# Nanobody design against an archaeal winged helix-turn-helix protein

The target, a winged helix-turn-helix domain-containing protein from an Altiarchaeales archaeon (possibly just one domain of it): MTYSSSVRDKIFWYIKENPGSCRTEVRDRLGLQNNVSGPAIKELIDRKMVMEGSEKISETTGKSGKALYVASEWQEMLEAQNRLFE

The starting nanobody (VHH), 118 residues long: QVQLVESGGGLVQAGGSLRLSCAASGSNTDDLIYGWYRQAPGKQRDFLAVIFSNGYTNYADSVKGRFTISRDNAKNTAYLQMNSLKVEDTAVYYCAARYFGPDRNVYWGQGTQVTVSS

Structure prediction before any mutation:
């Protein structure tokens, strides 16, 4: 199953606004399926836009997962918008 | 490869409005992030606005409240609605685009002249 760039970007912005969310929290709070949220989050991590931090207990499933954060380089670029096109 | 073509520039009286368009062509244009910049003679190019594929936007303080960036993915086009124009807004306006994610390539349009007369 594929996912759109709009869904991937929605996940990115959710993590920016809710730093420390884990994969299952992102999935459940955005109402997504695993076969959408999993690959989309993996793409964001592979592209160094999102990074993994410490383990936490998911508030939506009760199971362990890594906290997710927008990577510091992207956080800085969003604060100084002109670097996006440098 | 992405190509960008700006349009909608011209002469306008202070207090007036213009809408600039940036038509994109190429592959995966839904993935593009669009930005608008301007450059007045003898000055550095200034950032104005950015829009992401999910519609998230951000603005330079100098234009916030007067300029609105938008996009229409069905037309592969980004827009800059400019209201309450001032003589100080006179510049060549440039559209820029890049893909969200791996970011080796930034694409630029040719620019469109905006002249605000008093």
């Amino acid at each position: 199953m594929t996912y759109s760039s709009s869904v991937r970007d929605k996940i990115f912005w959710y993590i920016k606004e809710n730093p420390g969310s884990c994969r299952t929290e992102v999935r459940d709070r955005l109402g997504l399926q695993n076969n959408v949220s999993g690959p989309a989050i993996k793409e964001l991590i592979d592209r160094k836009m999102v990074m993994e931090g410490s383990e936490k207990i998911s508030e939506t499933t009760g199971k362990s997962g890594k906290a997710l954060y927008v990577a510091s380089e992207w956080q800085e670029m969003l604060e100084a918008q002109n670097r996006l096109f440098e | 490869q992405v190509q960008l073509v700006e349009s909608g520039g011209g002469l306008v009286q202070a207090g007036g409005s213009l809408r600039l368009s940036c038509a994109a062509s190429g592959s995966n244009t839904d993935d593009l992030i669009y930005g608008w910049y301007r450059q007045a003679p003898g000055k550095q190019r200034d950032f104005l606005a950015v829009i992401f594929s999910n519609g998230y936007t951000n603005y330079a303080d100098s234009v916030k409240g007067r300029f609105t960036i938008s996009r229409d993915n069905a037309k592969n086009t980004a827009y800059l609605q400019m209201n309450s124009l001032k003589v100080e807004d006179t510049a060549v306006y440039y559209c820029a685009a890049r893909y969200f994610g791996p970011d080796r390539n930034v694409y630029w349009g040719q620019g469109t002249q905006v002249t605000v007369s008093s």

The site on the target comprised a helical stretch from S5 to E17, a region from E43 to M49, a helical stretch from E73 to L78, and the C-terminal tail from Q81 to E86. All structures and binding effects here came from computationally modelling and evaluating the complexes, and none was measured.

Each candidate was made from the best design so far, the incumbent, and compared with it. Mutations always refer to the nanobody, which is numbered sequentially and not by an antibody scheme.

## The CDR1 and CDR3 loops

The first candidate, R98S+G101W, was predicted to bind worse than the starting design. It removed a positive charge from CDR3 and replaced a flexible glycine with a bulky ring. Neither design could be placed reliably on the target, so no contacts explained the difference.

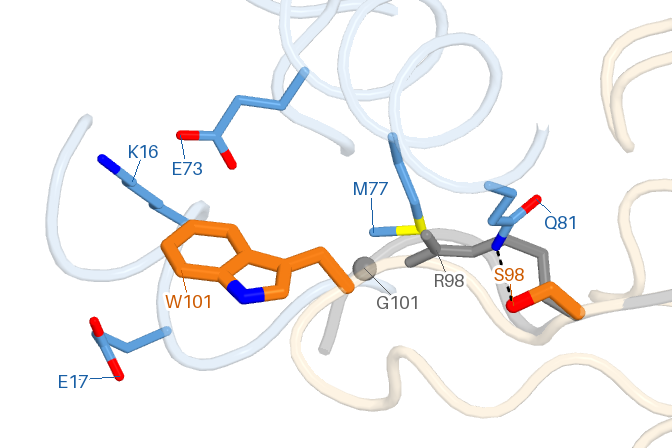
R98S+G101W near target K16, E17, E73, M77 and Q81, with the old binder laid onto the new pose, old side chains in gray, new ones in orange and target residues in blue. In every panel, a dashed line is a polar contact in that particular model; the text follows the consensus of the predictions, so the two can differ.

D31Q+A97F was predicted to diminish binding. It neutralized an acid in CDR1 and enlarged a small residue at the base of CDR3. The binding position remained uncertain, and the two effects could not be separated.

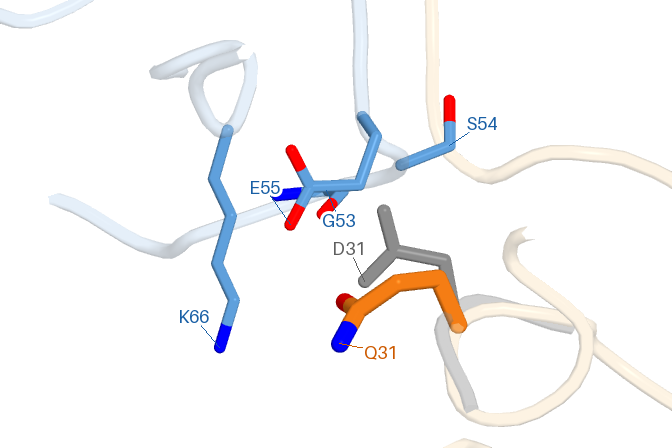
D31Q near target G53, S54, E55 and K66, with the old binder laid onto the new pose.

P102D was also predicted to bind worse. Exchanging proline for aspartate loosens a loop and adds negative charge, but without a dependable pose the cause stayed unknown.

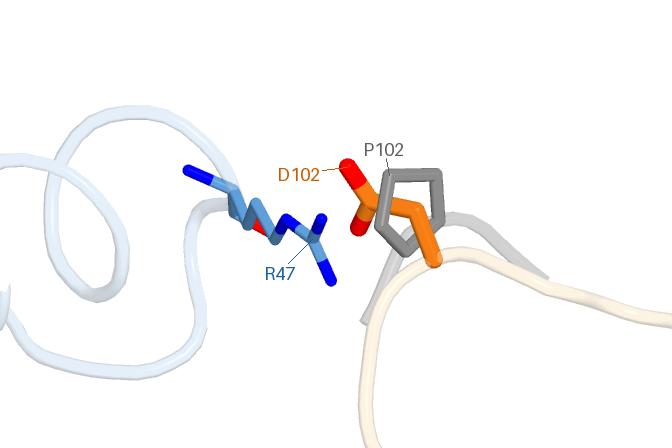
P102D beside target R47.

F100L left predicted binding about the same. Leucine kept this CDR3 position hydrophobic without the ring. Since neither version docked convincingly, the tie said little about what the position needed.

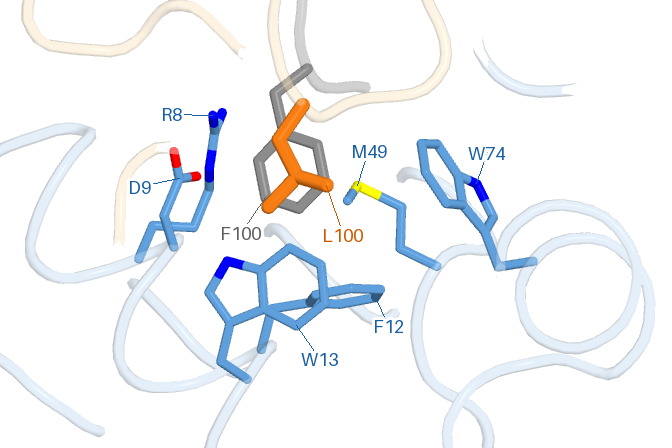
F100L among target R8, D9, F12, W13, M49 and W74.

For F100R+P102Y, the prediction was worse binding. The pair brought a charge and a large aromatic group to the tip of CDR3, again with no trustworthy contacts to interpret. The starting design remained the incumbent.

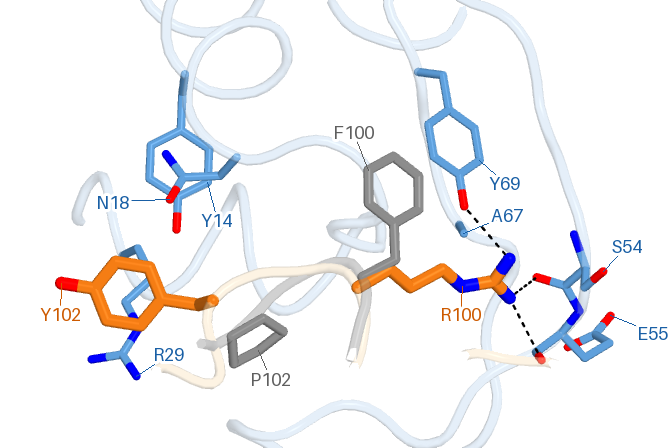
F100R+P102Y near target Y14, N18, R29, S54, E55, A67 and Y69, with the old binder laid onto the new pose.

## CDR2 and the tip of CDR3

Y56R+Y59R, both in CDR2, was predicted to boost binding and became the incumbent. A well-defined pose now emerged, in which R56 lay against target W13 and formed a salt bridge with target E17. Arginine suits such a spot because its long, flat-ended side chain can rest on a ring while reaching an acid. R59 made no consistent contact, although this paired change could not establish either mutation's share.

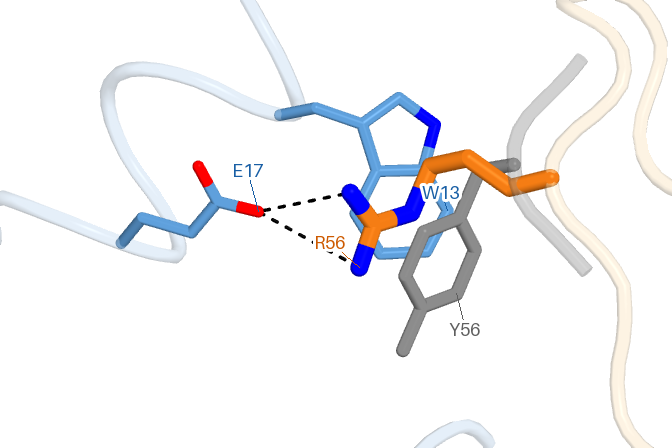
Y56R beside target W13 and E17.

F100N+P102H was predicted to bind far worse. In the incumbent, F100 nestled among target D9, F12, M49 and W74, with a backbone hydrogen bond to target R47, and P102 leaned on that same arginine. The candidate lost the defined pose. A small polar asparagine was plausibly a poor match for the largely hydrophobic pocket, though the histidine may also have contributed.

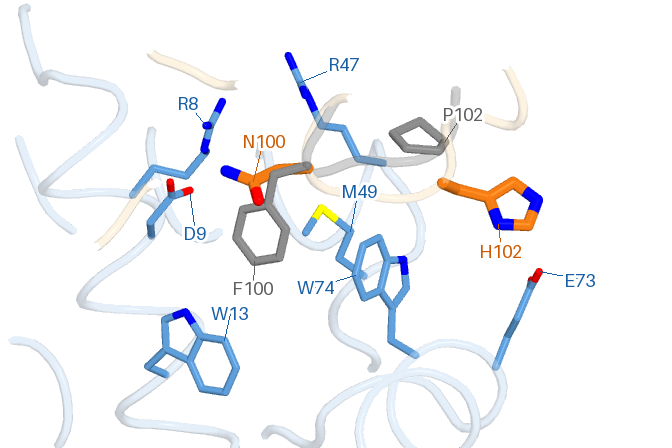
F100N+P102H laid onto the earlier design's pose, near target R8, D9, W13, R47, M49, E73 and W74.

G35A+R56P was predicted to diminish binding, and its placement was uncertain. G35 had only grazed target F85, whereas R56 had engaged target W13 and E17. Proline cannot form that salt bridge and restricts the backbone, making it a likely but unproven culprit.

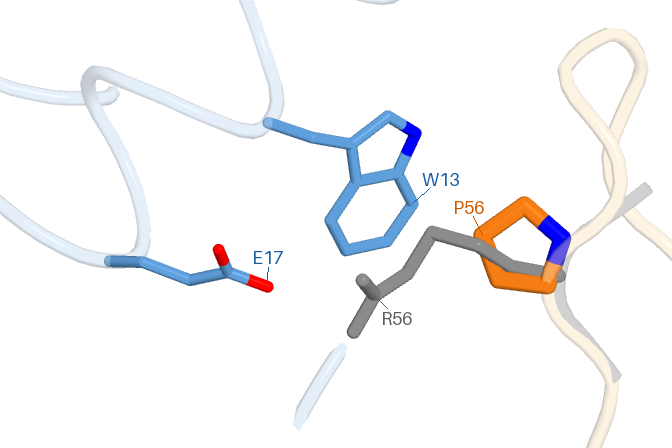
R56P laid onto the earlier design's pose, beside target W13 and E17.

Worse binding was likewise predicted for A97R+F100L, which yielded no reliable pose. A97 had been in marginal contact with target F85, and F100 had occupied the pocket by target F12, M49 and W74. Leucine had made no difference in the undocked starting design, but here there was a pocket fit to lose. The bulky, charged R97 could equally have been responsible.

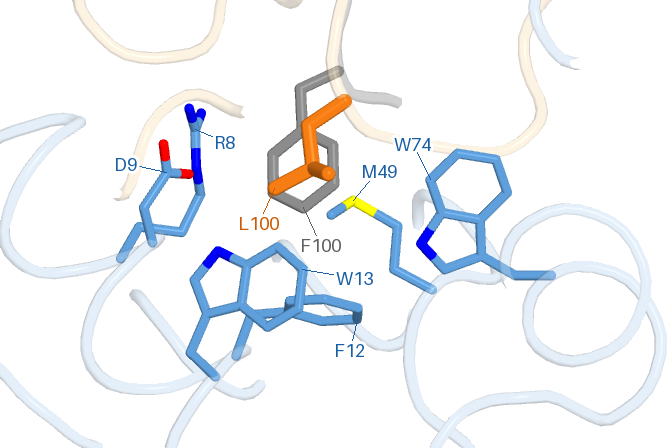
F100L surrounded by target R8, D9, F12, W13, M49 and W74.

S53T+N54T was predicted to bind better and was carried forward. T53 preserved the hydrogen bond that serine had made to target D9. N54 had rested against target D9, and T54 extended this contact to target K10. Elsewhere, the nanobody's F100 gained contact with target W13 while its R98 lost contact with target W74. Threonine offers a hydroxyl together with a methyl group, so the pair may have fitted the helix more snugly while retaining polar bonding.

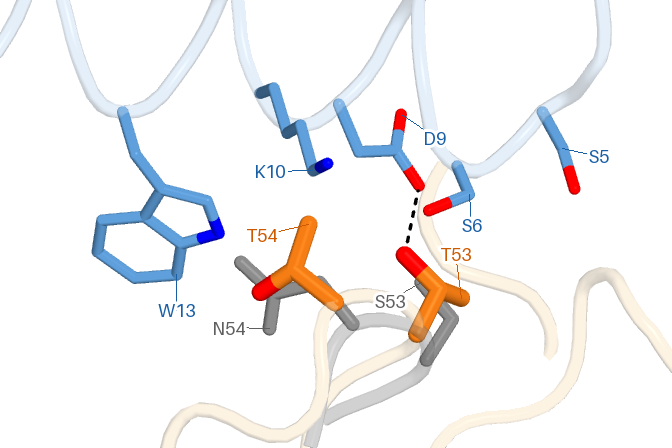
S53T+N54T beside target S5, S6, D9, K10 and W13.

## The aromatic residues and their neighbours

F52I was predicted to diminish binding sharply. F52, in CDR2, had sat against target W13, L78 and L84, and with isoleucine the pose was no longer dependable. Because this mutation came alone, it suggested that hydrophobicity was not enough and that the patch needed the reach or flat face of the ring.

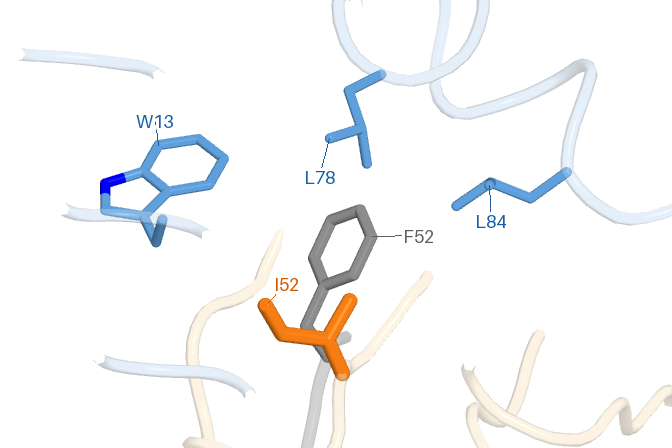
F52I beside target W13, L78 and L84.

Y34G+F100L was predicted to bind far worse and could not be placed with confidence. Y34 had merely brushed target F85, but deleting so large a side chain may have unsettled the nanobody's own loops. F100 had been touching target D9, F12, W13, M49 and W74, so either loss could have mattered.

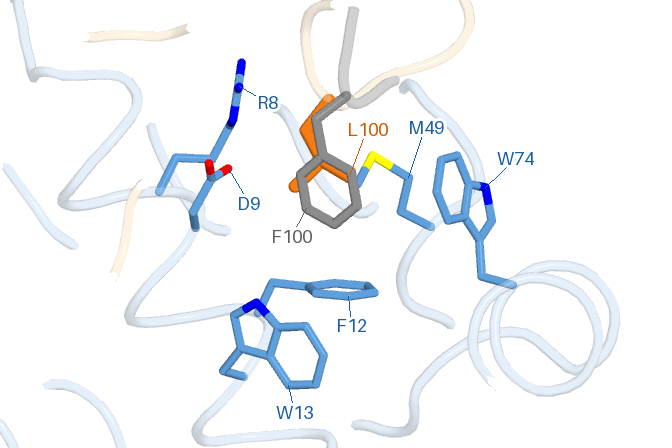
F100L with target R8, D9, F12, W13, M49 and W74.

A large drop in binding was predicted for T53D+P102D. T53 had hydrogen-bonded to target D9 and P102 had rested on target R47, and the candidate had no settled pose. An aspartate at 53 would face another acid and probably be repelled. P102D had already fared worse alone in the starting design, so it may have shared the blame.

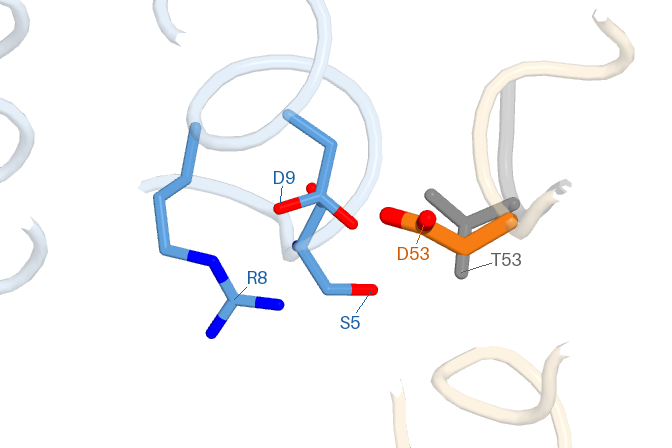
T53D laid onto the earlier design's pose, near target S5, R8 and D9.

Y34R+P102F was also predicted to bind much worse. It replaced the residue skimming target F85 and the proline lying against target R47, and the pose became uncertain. Every candidate that replaced P102 had fared worse, consistent with proline shaping CDR3, although most carried a second mutation.

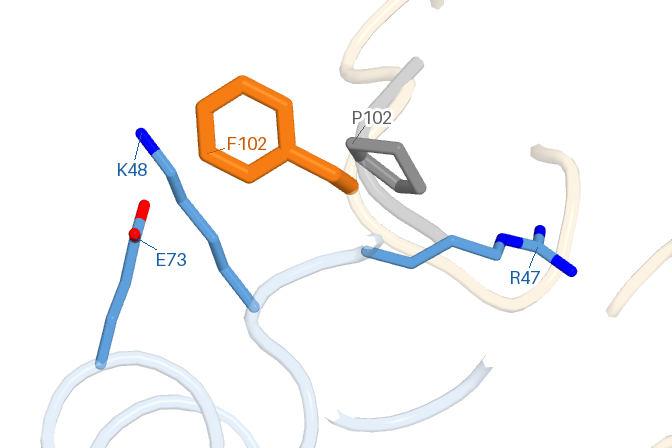
P102F beside target R47, K48 and E73.

On its own, F100M was predicted to diminish binding greatly. Methionine is hydrophobic and similar in size to phenylalanine, yet the modelled arrangement around target F12, W13, M49 and W74 did not survive. This isolated the importance of F100 in the docked design and suggested that a pocket lined with aromatic residues favored a rigid ring over a flexible chain.

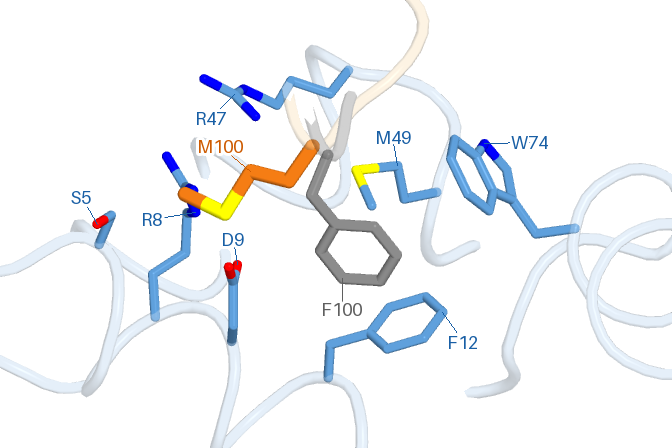
F100M laid onto the earlier design's pose, among target S5, R8, D9, F12, R47, M49 and W74.

## Across the three loops

T29V, in CDR1, was predicted to boost binding and became the incumbent. Neither threonine nor valine touched the target consistently, but other contacts shifted. The nanobody's D31 gained a salt bridge with target R47, its F52 reached target Q81 and its T54 reached target S6, while framework F47 lost contact with target Q81. Replacing a hydroxyl with a methyl may have altered how CDR1 sat, an indirect effect that the contacts could not confirm.

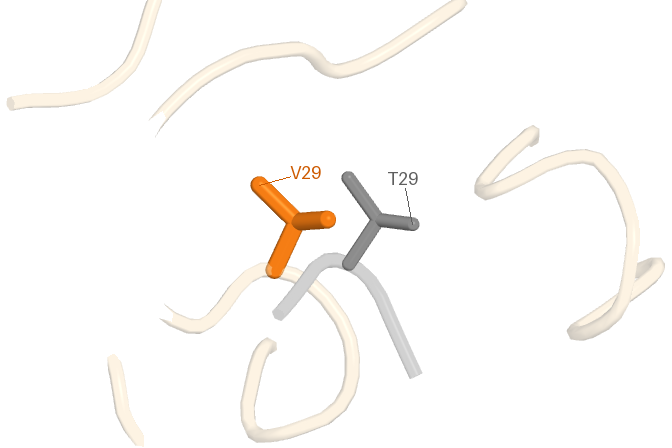
T29V, with no target residue close enough to be drawn.

The reversion R56Y was predicted to bind far worse. R56 had lain along target W13 and paired with target E17, and with tyrosine the defined pose disappeared even though the nanobody retained R59. This isolated the value of R56. Tyrosine can stack on tryptophan but carries no positive charge, so the salt bridge was probably a key part of the difference.

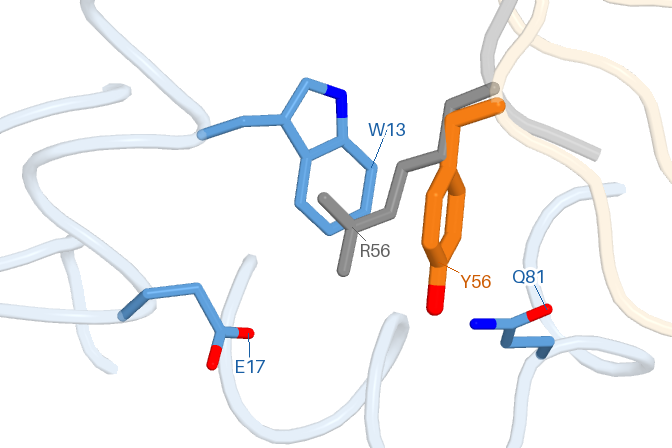
R56Y near target W13, E17 and Q81.

D103Q, in CDR3, was predicted to bind better and was kept. Position 103 had no lasting target contact before or after. The nanobody's D30 gained a backbone hydrogen bond to target S5, and its T53 also met that serine, while its D31 came close to the like-charged target E43. Contacts between F52 and target L78 and between P102 and target R47 were lost, as was the salt bridge from R104 to target E73. This mixed exchange did not clearly explain the gain, though removing a charge may have let CDR3 settle differently.

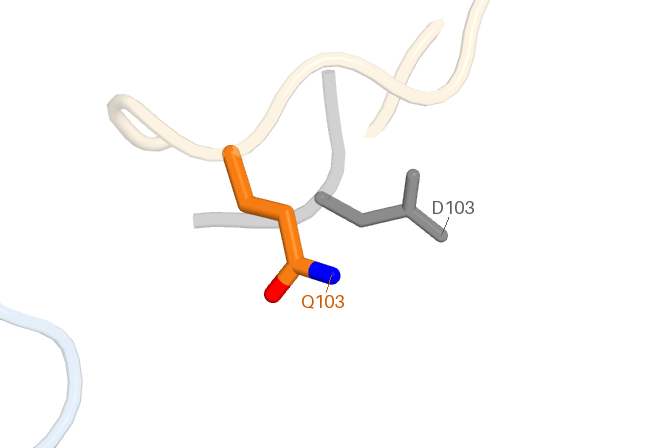
D103Q, with no target residue near enough to appear.

G35S+N58S was predicted to diminish binding severely, leaving no reliable pose. G35 had only lightly touched target F85, and N58 had done the same with target Q81. Such faint contacts did not account for the loss. Both candidates that added a side chain at 35 fared worse, hinting at limited room, but neither tested that position alone.

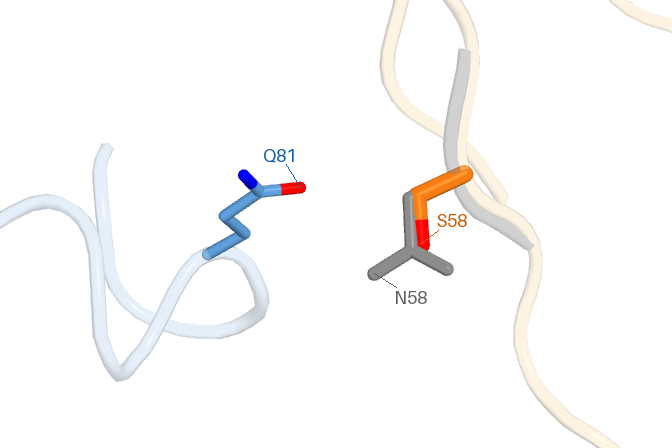
N58S laid onto the earlier design's pose, beside target Q81.

## What the target wants from a binder

The best design carried T29V+S53T+N54T+Y56R+Y59R+D103Q. It had a confidently modelled interface and was predicted to bind far better than the starting nanobody.

Its sequence: QVQLVESGGGLVQAGGSLRLSCAASGSNVDDLIYGWYRQAPGKQRDFLAVIFTTGRTNRADSVKGRFTISRDNAKNTAYLQMNSLKVEDTAVYYCAARYFGPQRNVYWGQGTQVTVSS

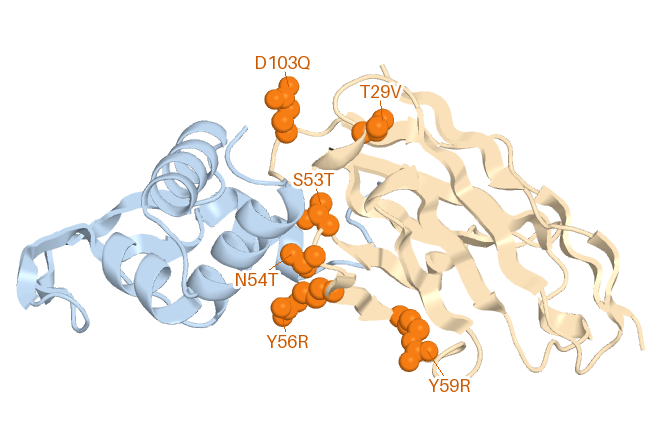
The whole final complex, with the target in pale blue, the binder in pale orange and the side chains that differ from the start as orange spheres.

The predictions favored two aromatic anchors on the nanobody. F100 filled the pocket formed by target D9, F12, W13, M49 and W74, while F52 met target W13, Q81 and L84. Along the target's first helix, they favored arginine at 56 to engage W13 and E17, and threonines at 53 and 54 around D9. Proline was the preferred residue at 102, where it ended up against target K48, E73 and W74.

The final model also surrounded target F85 with the nanobody's I33, Y37, V50, A96, R98, V106 and W108, a mostly hydrophobic cradle, and paired the nanobody's D31 with target R8 and R47. None of these positions was tested alone. Just outside the contact surface, the predictions favored valine at 29 and neutral glutamine at 103.

They disfavored exchanging either aromatic anchor for a non-aromatic side chain in the docked design, and giving up the arginine at 56. With less certainty, because the mutations came in pairs, they also argued against placing an acid opposite target D9 and against disturbing the nanobody's Y34, G35 or A97.